# Side-chain preferences of a minibinder against phosphoglycolate phosphatase

The target is phosphoglycolate phosphatase from Selenomonadaceae, or possibly one domain of it. The binding site spans helices and adjoining loops, and the second and third helices of an 87-residue minibinder lie across it. All structures here are computed, so every effect on binding is a prediction rather than a measurement.

Target sequence: MNYKGVIFDLDGTLVNSLIDLANSVNTVLTEYNLPTHDIESYKYRVGNGIKKLMERSLPQDKQYLLDEALAKFKQVYAKHNLDHTAPYEDILTLLKTLQQQNIKLGICTNKHDEAAKNIVKLLFGEGIFSEIIGDKAGLKRKPDPGKVLMIAQNWQLKPQEIAYLGDSDVDMQTAKNADMLAVGVLWGFRPDDELKQNGADILIDKPLDLLTQVSFAK

Starting binder sequence: SKDEEIKSLISAMNDVLLNKPGEEEKVKQLILDAIAEAYLEVQEGISKGESKEKIEAKKKHMKNLEKLLIKFNKKVILKKKIKEEKQ

Folding the sequences together gives this model.
Amino acid sequence: MNYKGVIFDLDGTLVNSLIDLANSVNTVLTEYNLPTHDIESYKYRVGNGIKKLMERSLPQDKQYLLDEALAKFKQVYAKHNLDHTAPYEDILTLLKTLQQQNIKLGICTNKHDEAAKNIVKLLFGEGIFSEIIGDKAGLKRKPDPGKVLMIAQNWQLKPQEIAYLGDSDVDMQTAKNADMLAVGVLWGFRPDDELKQNGADILIDKPLDLLTQVSFAK
Amino acid sequence: SKDEEIKSLISAMNDVLLNKPGEEEKVKQLILDAIAEAYLEVQEGISKGESKEKIEAKKKHMKNLEKLLIKFNKKVILKKKIKEEKQ
Repeated sequence: MNYKGVIFDLDGTLVNSLIDLANSVNTVLTEYNLPTHDIESYKYRVGNGIKKLMERSLPQDKQYLLDEALAKFKQVYAKHNLDHTAPYEDILTLLKTLQQQNIKLGICTNKHDEAAKNIVKLLFGEGIFSEIIGDKAGLKRKPDPGKVLMIAQNWQLKPQEIAYLGDSDVDMQTAKNADMLAVGVLWGFRPDDELKQNGADILIDKPLDLLTQVSFAK
Repeated sequence: SKDEEIKSLISAMNDVLLNKPGEEEKVKQLILDAIAEAYLEVQEGISKGESKEKIEAKKKHMKNLEKLLIKFNKKVILKKKIKEEKQ
């Protein structure tokens, strides 16, 4: 199959945002005098939106704080979301190479839509991604395929012409639900067995492996 | 030369940061174009059977261009944060 488009997750796929997300949640937990967590444990809390991230980070008996803690998290993260966040190695090369081959590039993320667009503009510039869809009112979060199917429609491409790259179970489920090629990336947050169990068609170790493991149309 | 390319890009980055607000996107695109060209040179070297040392030098240049863009982006982000704090 010769692919014509690629859709990417943002956190854990294009950008390493783990430290900034973890530090922001831990700041909120510290303000409430609650236990914080090791940064690496946040690999398993991220991916289903910031409400779920905060829910997974609060103690079971403190879930009544969720809405207040989430509001505080938004304030903290807005100030610190780019302290450490940067593209993974070779991502910039991958993106520009695909763009020069006239492959359509898009982003689908459970991160808040305005924040995602701002991060993408600052880290990748304008013009590389023709579609960026984050979390916003009226659209269901991944693994619902609606956002990626909207991207396919806007590109006038069949889902079968699109590769979807992600680092978590929710990404693999999204790709399968949309009938897109599920490409699990191993440099991100979740392990290979989780990606396989959730329907990964291909696993790649390095961003540039995409160019050798997937056939792209001219 | 590759050293001259890097120096030229650094000069353009500094000029935009100091003297030409609003032209950051143009510099980002110049660096991105250089990255894509560097990748093609790596692929050509492999196809021509160049030595491992020559291919690794080309890969290093490609990675240095990526680092340059990341560094530029950090400076643009810092400049925006300072401006927002003054308002």

Each candidate carries one swap in the binder and is compared with the working design, the best sequence up to that point.

## The loops at either end of the site

The first candidate, E25H, replaces a helix 2 glutamate that rests against target G125 and E126 and hydrogen bonds to the E126 backbone, despite their like charges. The swap is predicted to impair binding severely. No reliable bound arrangement emerges, which suggests that the glutamate's contacts outweigh any repulsion.

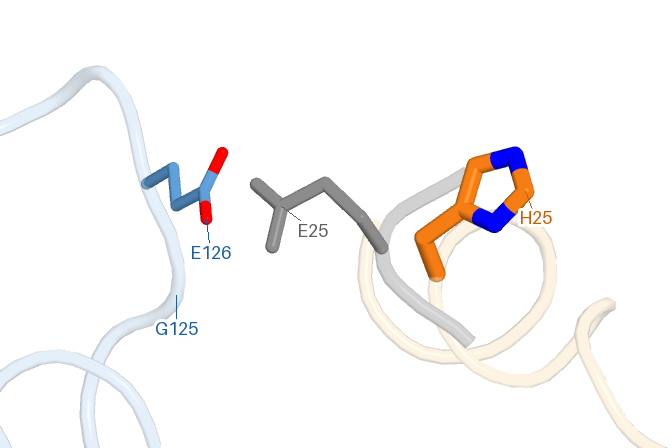
E25H beside target G125 and E126, with the old side chain in gray, the new one in orange and target residues in blue. Here and below, any dashes link polar atoms that lie close in one sampled model; only those that persist from model to model count as bonds in the text.

On helix 3, K74R changes a lysine that has no consistent contact with the target. This candidate comes out ahead in the prediction and becomes the working design. R74 hydrogen bonds to the backbone of target L82 and T85, while binder L32 gains contact with target L92. Arginine's broad guanidinium group probably reaches backbone carbonyls more readily than lysine's amine does.

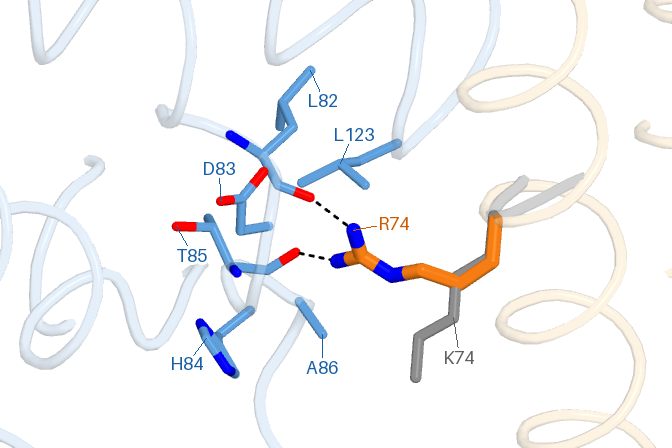
K74R with target L82 through A86 and L123.

K28R makes the same exchange on helix 2, where the lysine hydrogen bonds to the backbone of target L122. It is predicted to boost binding and is carried forward. R28 gives up that bond and lies against target G125, and the contact between binder L32 and target L92 disappears. These changes do not clearly explain the gain.

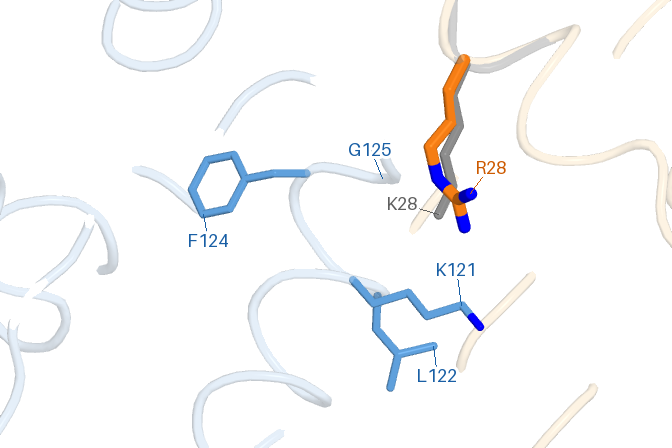
K28R with target K121, L122, F124 and G125.

## The central patch and the D83 edge

Binder L32, on helix 2, nestles against target K96 and I128, and L32D puts an aspartate there. The result is a far poorer predicted binder, with no dependable placement on the target. A short, charged side chain is probably costly to strip of water beside isoleucine and the hydrocarbon stem of lysine.

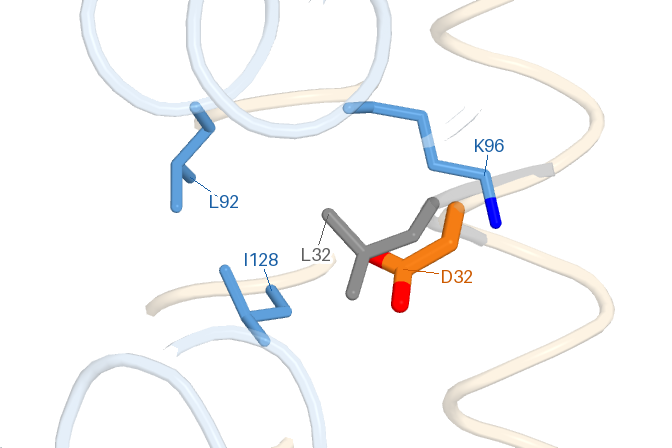
L32D with target L92, K96 and I128.

K81L replaces a helix 3 lysine that forms a salt bridge with target D83. The candidate comes out far behind in the prediction, and its position on the target is uncertain. Leucine cannot pair with a carboxylate, so the missing charge is a likely cause.

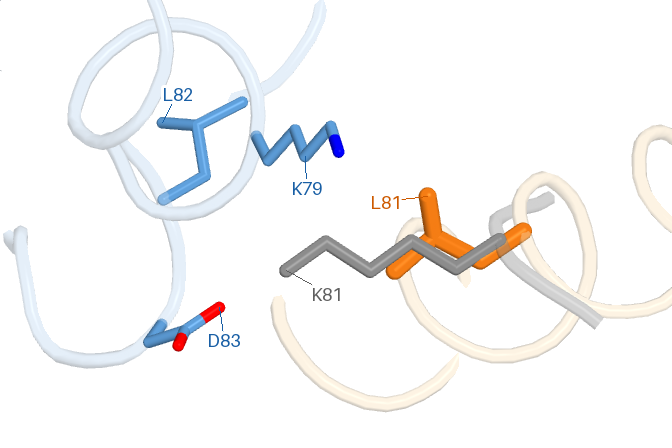
K81L overlaid on the earlier design's pose, with target K79, L82 and D83.

K81E instead reverses the charge facing target D83. This swap is predicted to diminish binding sharply. No well-defined complex results, plausibly because an attraction has become a repulsion.

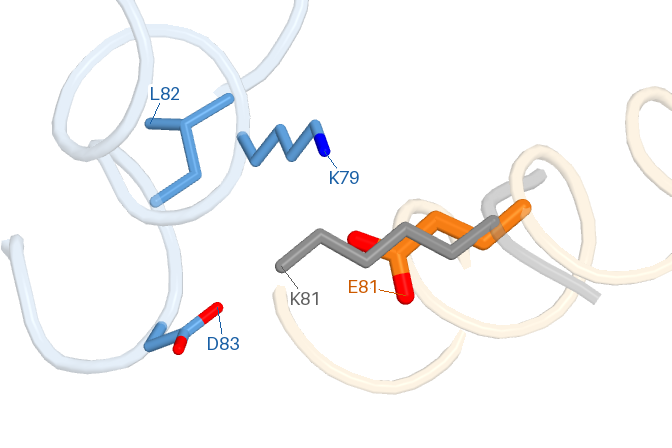
K81E overlaid on the earlier design's pose, with target K79, L82 and D83.

With K81Y, the lysine paired with target D83 becomes an aromatic residue bearing a hydroxyl. It too is a much poorer predicted binder and lacks a settled pose. The aliphatic, acidic and aromatic replacements all remove the positive charge, which points to the salt bridge as the reason to keep K81.

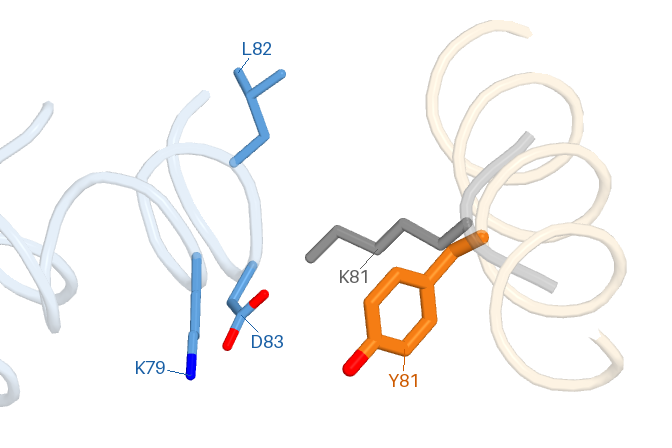
K81Y overlaid on the earlier design's pose, with target K79, L82 and D83.

## Exposed backbone and neighboring nonpolar surfaces

N73Y enlarges a helix 3 asparagine that hydrogen bonds to the backbone of target L123. The swap is predicted to impair binding and is dropped. Y73 leans on L123 without that bond. Binder R28 gains contacts with target L123 and F124, and binder K81 with the target K79 backbone, but binder E25 loses its hold on target G125 and E126. The bulky ring may shift the binder off that loop.

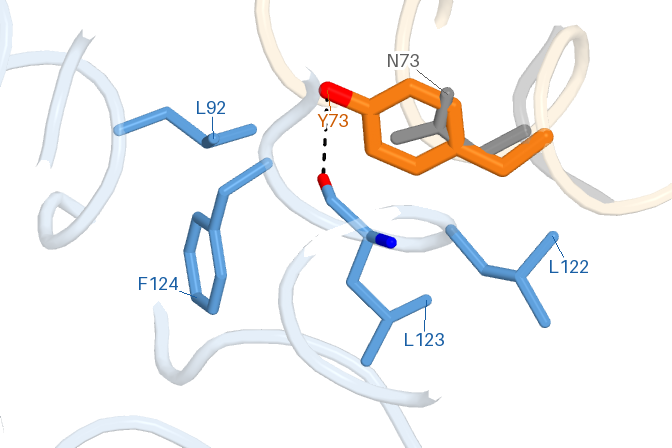
N73Y with target L92, L122, L123 and F124.

In the working design, R74 hydrogen bonds to the backbone of target L82 and D83, and R74Y exchanges it for tyrosine. This candidate comes out behind in the prediction. Y74 finds no lasting contact, and binder E25 slips from target G125. Like the original lysine, tyrosine seems unable to match arginine's combination of reach and hydrogen-bond donors.

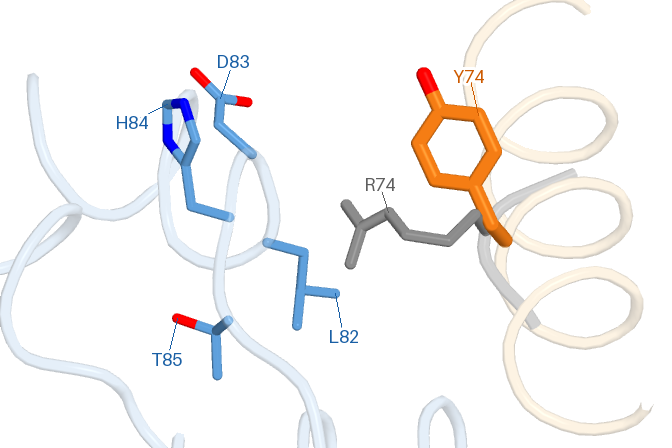
R74Y with target L82, D83, H84 and T85.

L32Q puts a neutral amide in place of the leucine touching target K96 and I128. It is predicted to diminish binding. Q32 still meets K96 but no longer I128, and binder E25 again loses target G125. The penalty is milder than with aspartate, consistent with a nonpolar patch that tolerates polarity better than charge.

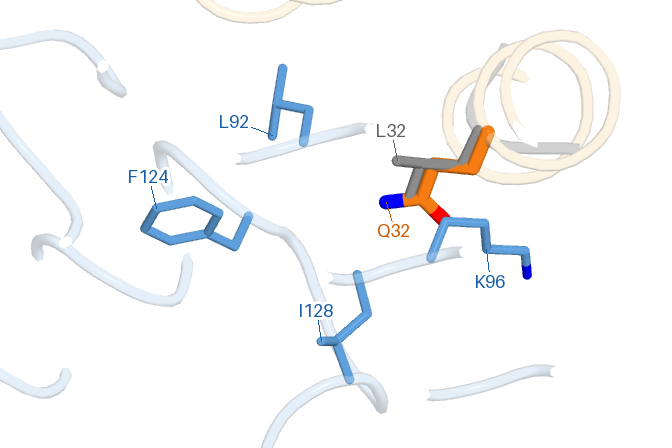
L32Q with target L92, K96, F124 and I128.

On helix 3, I77S shortens an isoleucine that sits against target L82 and L122. The candidate is a far poorer predicted binder. Serine only grazes L82 and is probably too small and polar to cover these leucines.

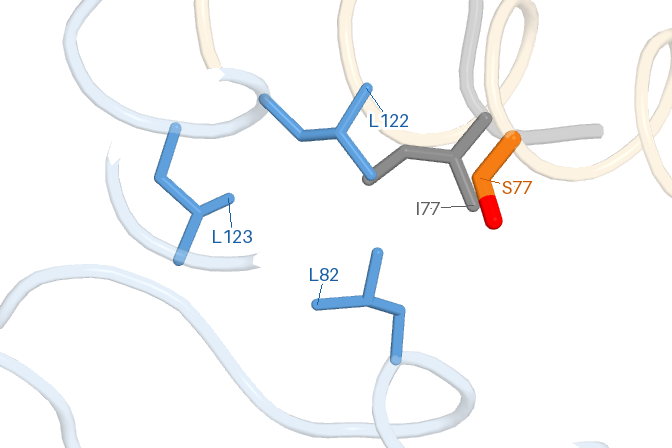
I77S with target L82, L122 and L123.

## Around target T93 and K96

E66F replaces a helix 3 glutamate that hydrogen bonds to the backbone of target D90 and T93 and to the T93 side chain. The glutamate also presses against target L92 and the like-charged D90. The swap is predicted to impair binding greatly, and no convincing pose is found. Phenylalanine cannot accept these hydrogen bonds, which appear to matter more than the nearby repulsion.

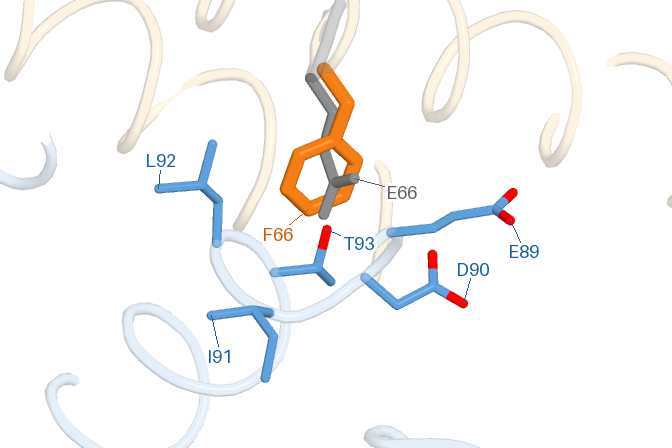
E66F overlaid on the earlier design's pose, with target E89 through T93.

One turn away, M62N alters a methionine that only brushes target D90, T93 and L208. It is predicted to improve binding and joins the working design. N62 hydrogen bonds to T93, so a defined polar contact in place of a loose one may explain the gain. Binder I35, I70 and K81 also pick up target L92, P87 and the K79 backbone, respectively. Meanwhile, binder Y39 loses target T97 and L211, and binder I77 loses target L122.

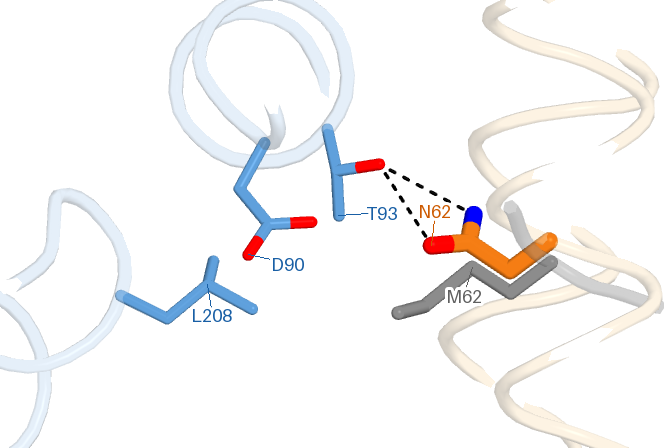
M62N with target D90, T93 and L208.

Q29E adds a negative charge on helix 2, where glutamine hydrogen bonds to the backbone of target E126. Predicted binding is essentially unchanged, so Q29 stays. E29 forms a salt bridge with target K96, and binder I77 regains target L122, but binder E25 and A36 no longer rest against target E126 and K96, respectively. The gains and losses seem to cancel.

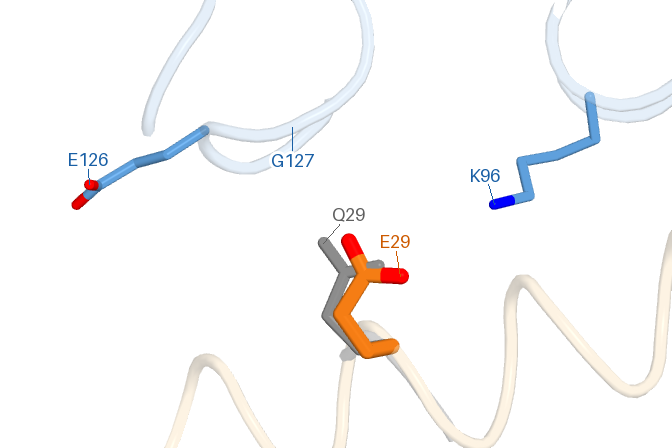
Q29E with target K96, E126 and G127.

Further along helix 2, Y39R replaces a tyrosine lying against target T93 and L208. The candidate comes out far behind in the prediction, without a trustworthy bound structure. A flexible, charged side chain probably substitutes poorly for a ring on this partly nonpolar surface.

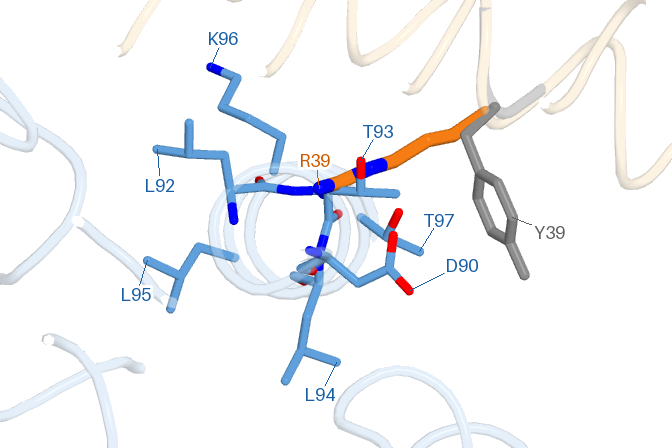
Y39R overlaid on the earlier design's pose, with target D90 and L92 through T97.

L32K introduces a positive charge where leucine meets target K96 and I128. The swap is predicted to diminish binding strongly. K32 keeps those contacts and adds a hydrogen bond to the target F124 backbone. Binder Y39 and I77 regain target L211 and L122, while binder Q29 loses its bond to target E126. The added contacts probably cannot repay the cost of partly burying a charge beside K96, in keeping with the other polar swaps at this position.

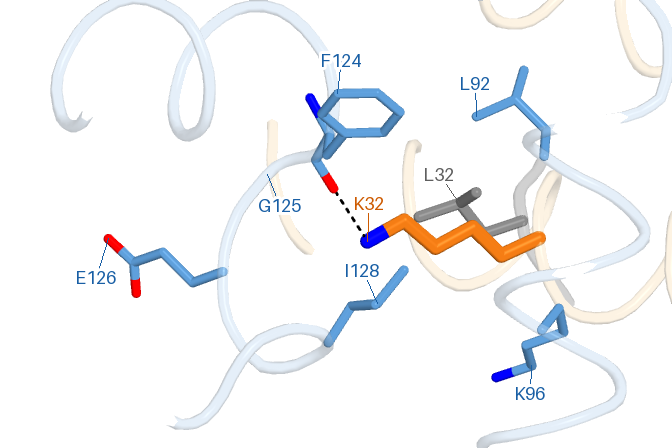
L32K with target L92, K96, F124 through E126 and I128.

## The interface as a whole

The best design combines K28R+M62N+K74R. It is a far better predicted binder than the starting sequence, and its interface is modeled with confidence.

Final binder sequence: SKDEEIKSLISAMNDVLLNKPGEEEKVRQLILDAIAEAYLEVQEGISKGESKEKIEAKKKHNKNLEKLLIKFNRKVILKKKIKEEKQ

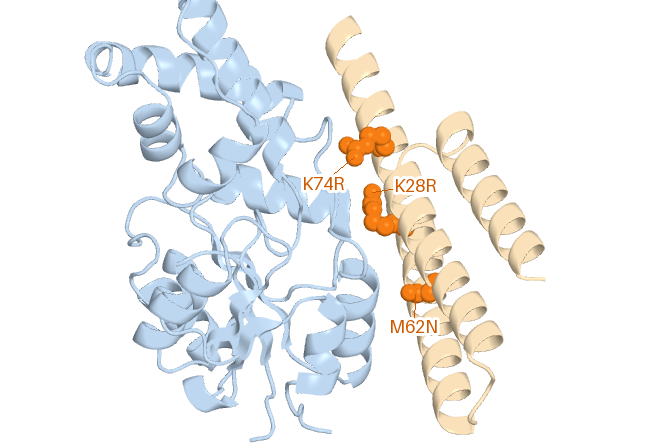
The final complex, with the target in pale blue, the binder in pale orange and the side chains changed by K28R+M62N+K74R as orange spheres.

The predictions favor a binder that covers the target's nonpolar patches with leucine at 32, tyrosine at 39 and isoleucine at 77. Around these, they favor polar side chains that bond to exposed target backbone, namely binder E25, E66, N73 and R74. Asparagine at 62 suits target T93, and lysine at 81 supplies a positive partner for target D83. Arginine is preferred at 28, although it has no steady contact in the final model, and position 29 accepts glutamine or glutamate.

The predictions disfavor polarity and especially charge at binder position 32, arginine at 39, a small polar residue at 77 and loss of the positive charge at 81. They also argue against the rings tried at 25, 66, 73 and 74, each of which displaces a side chain that hydrogen bonds to the target's backbone.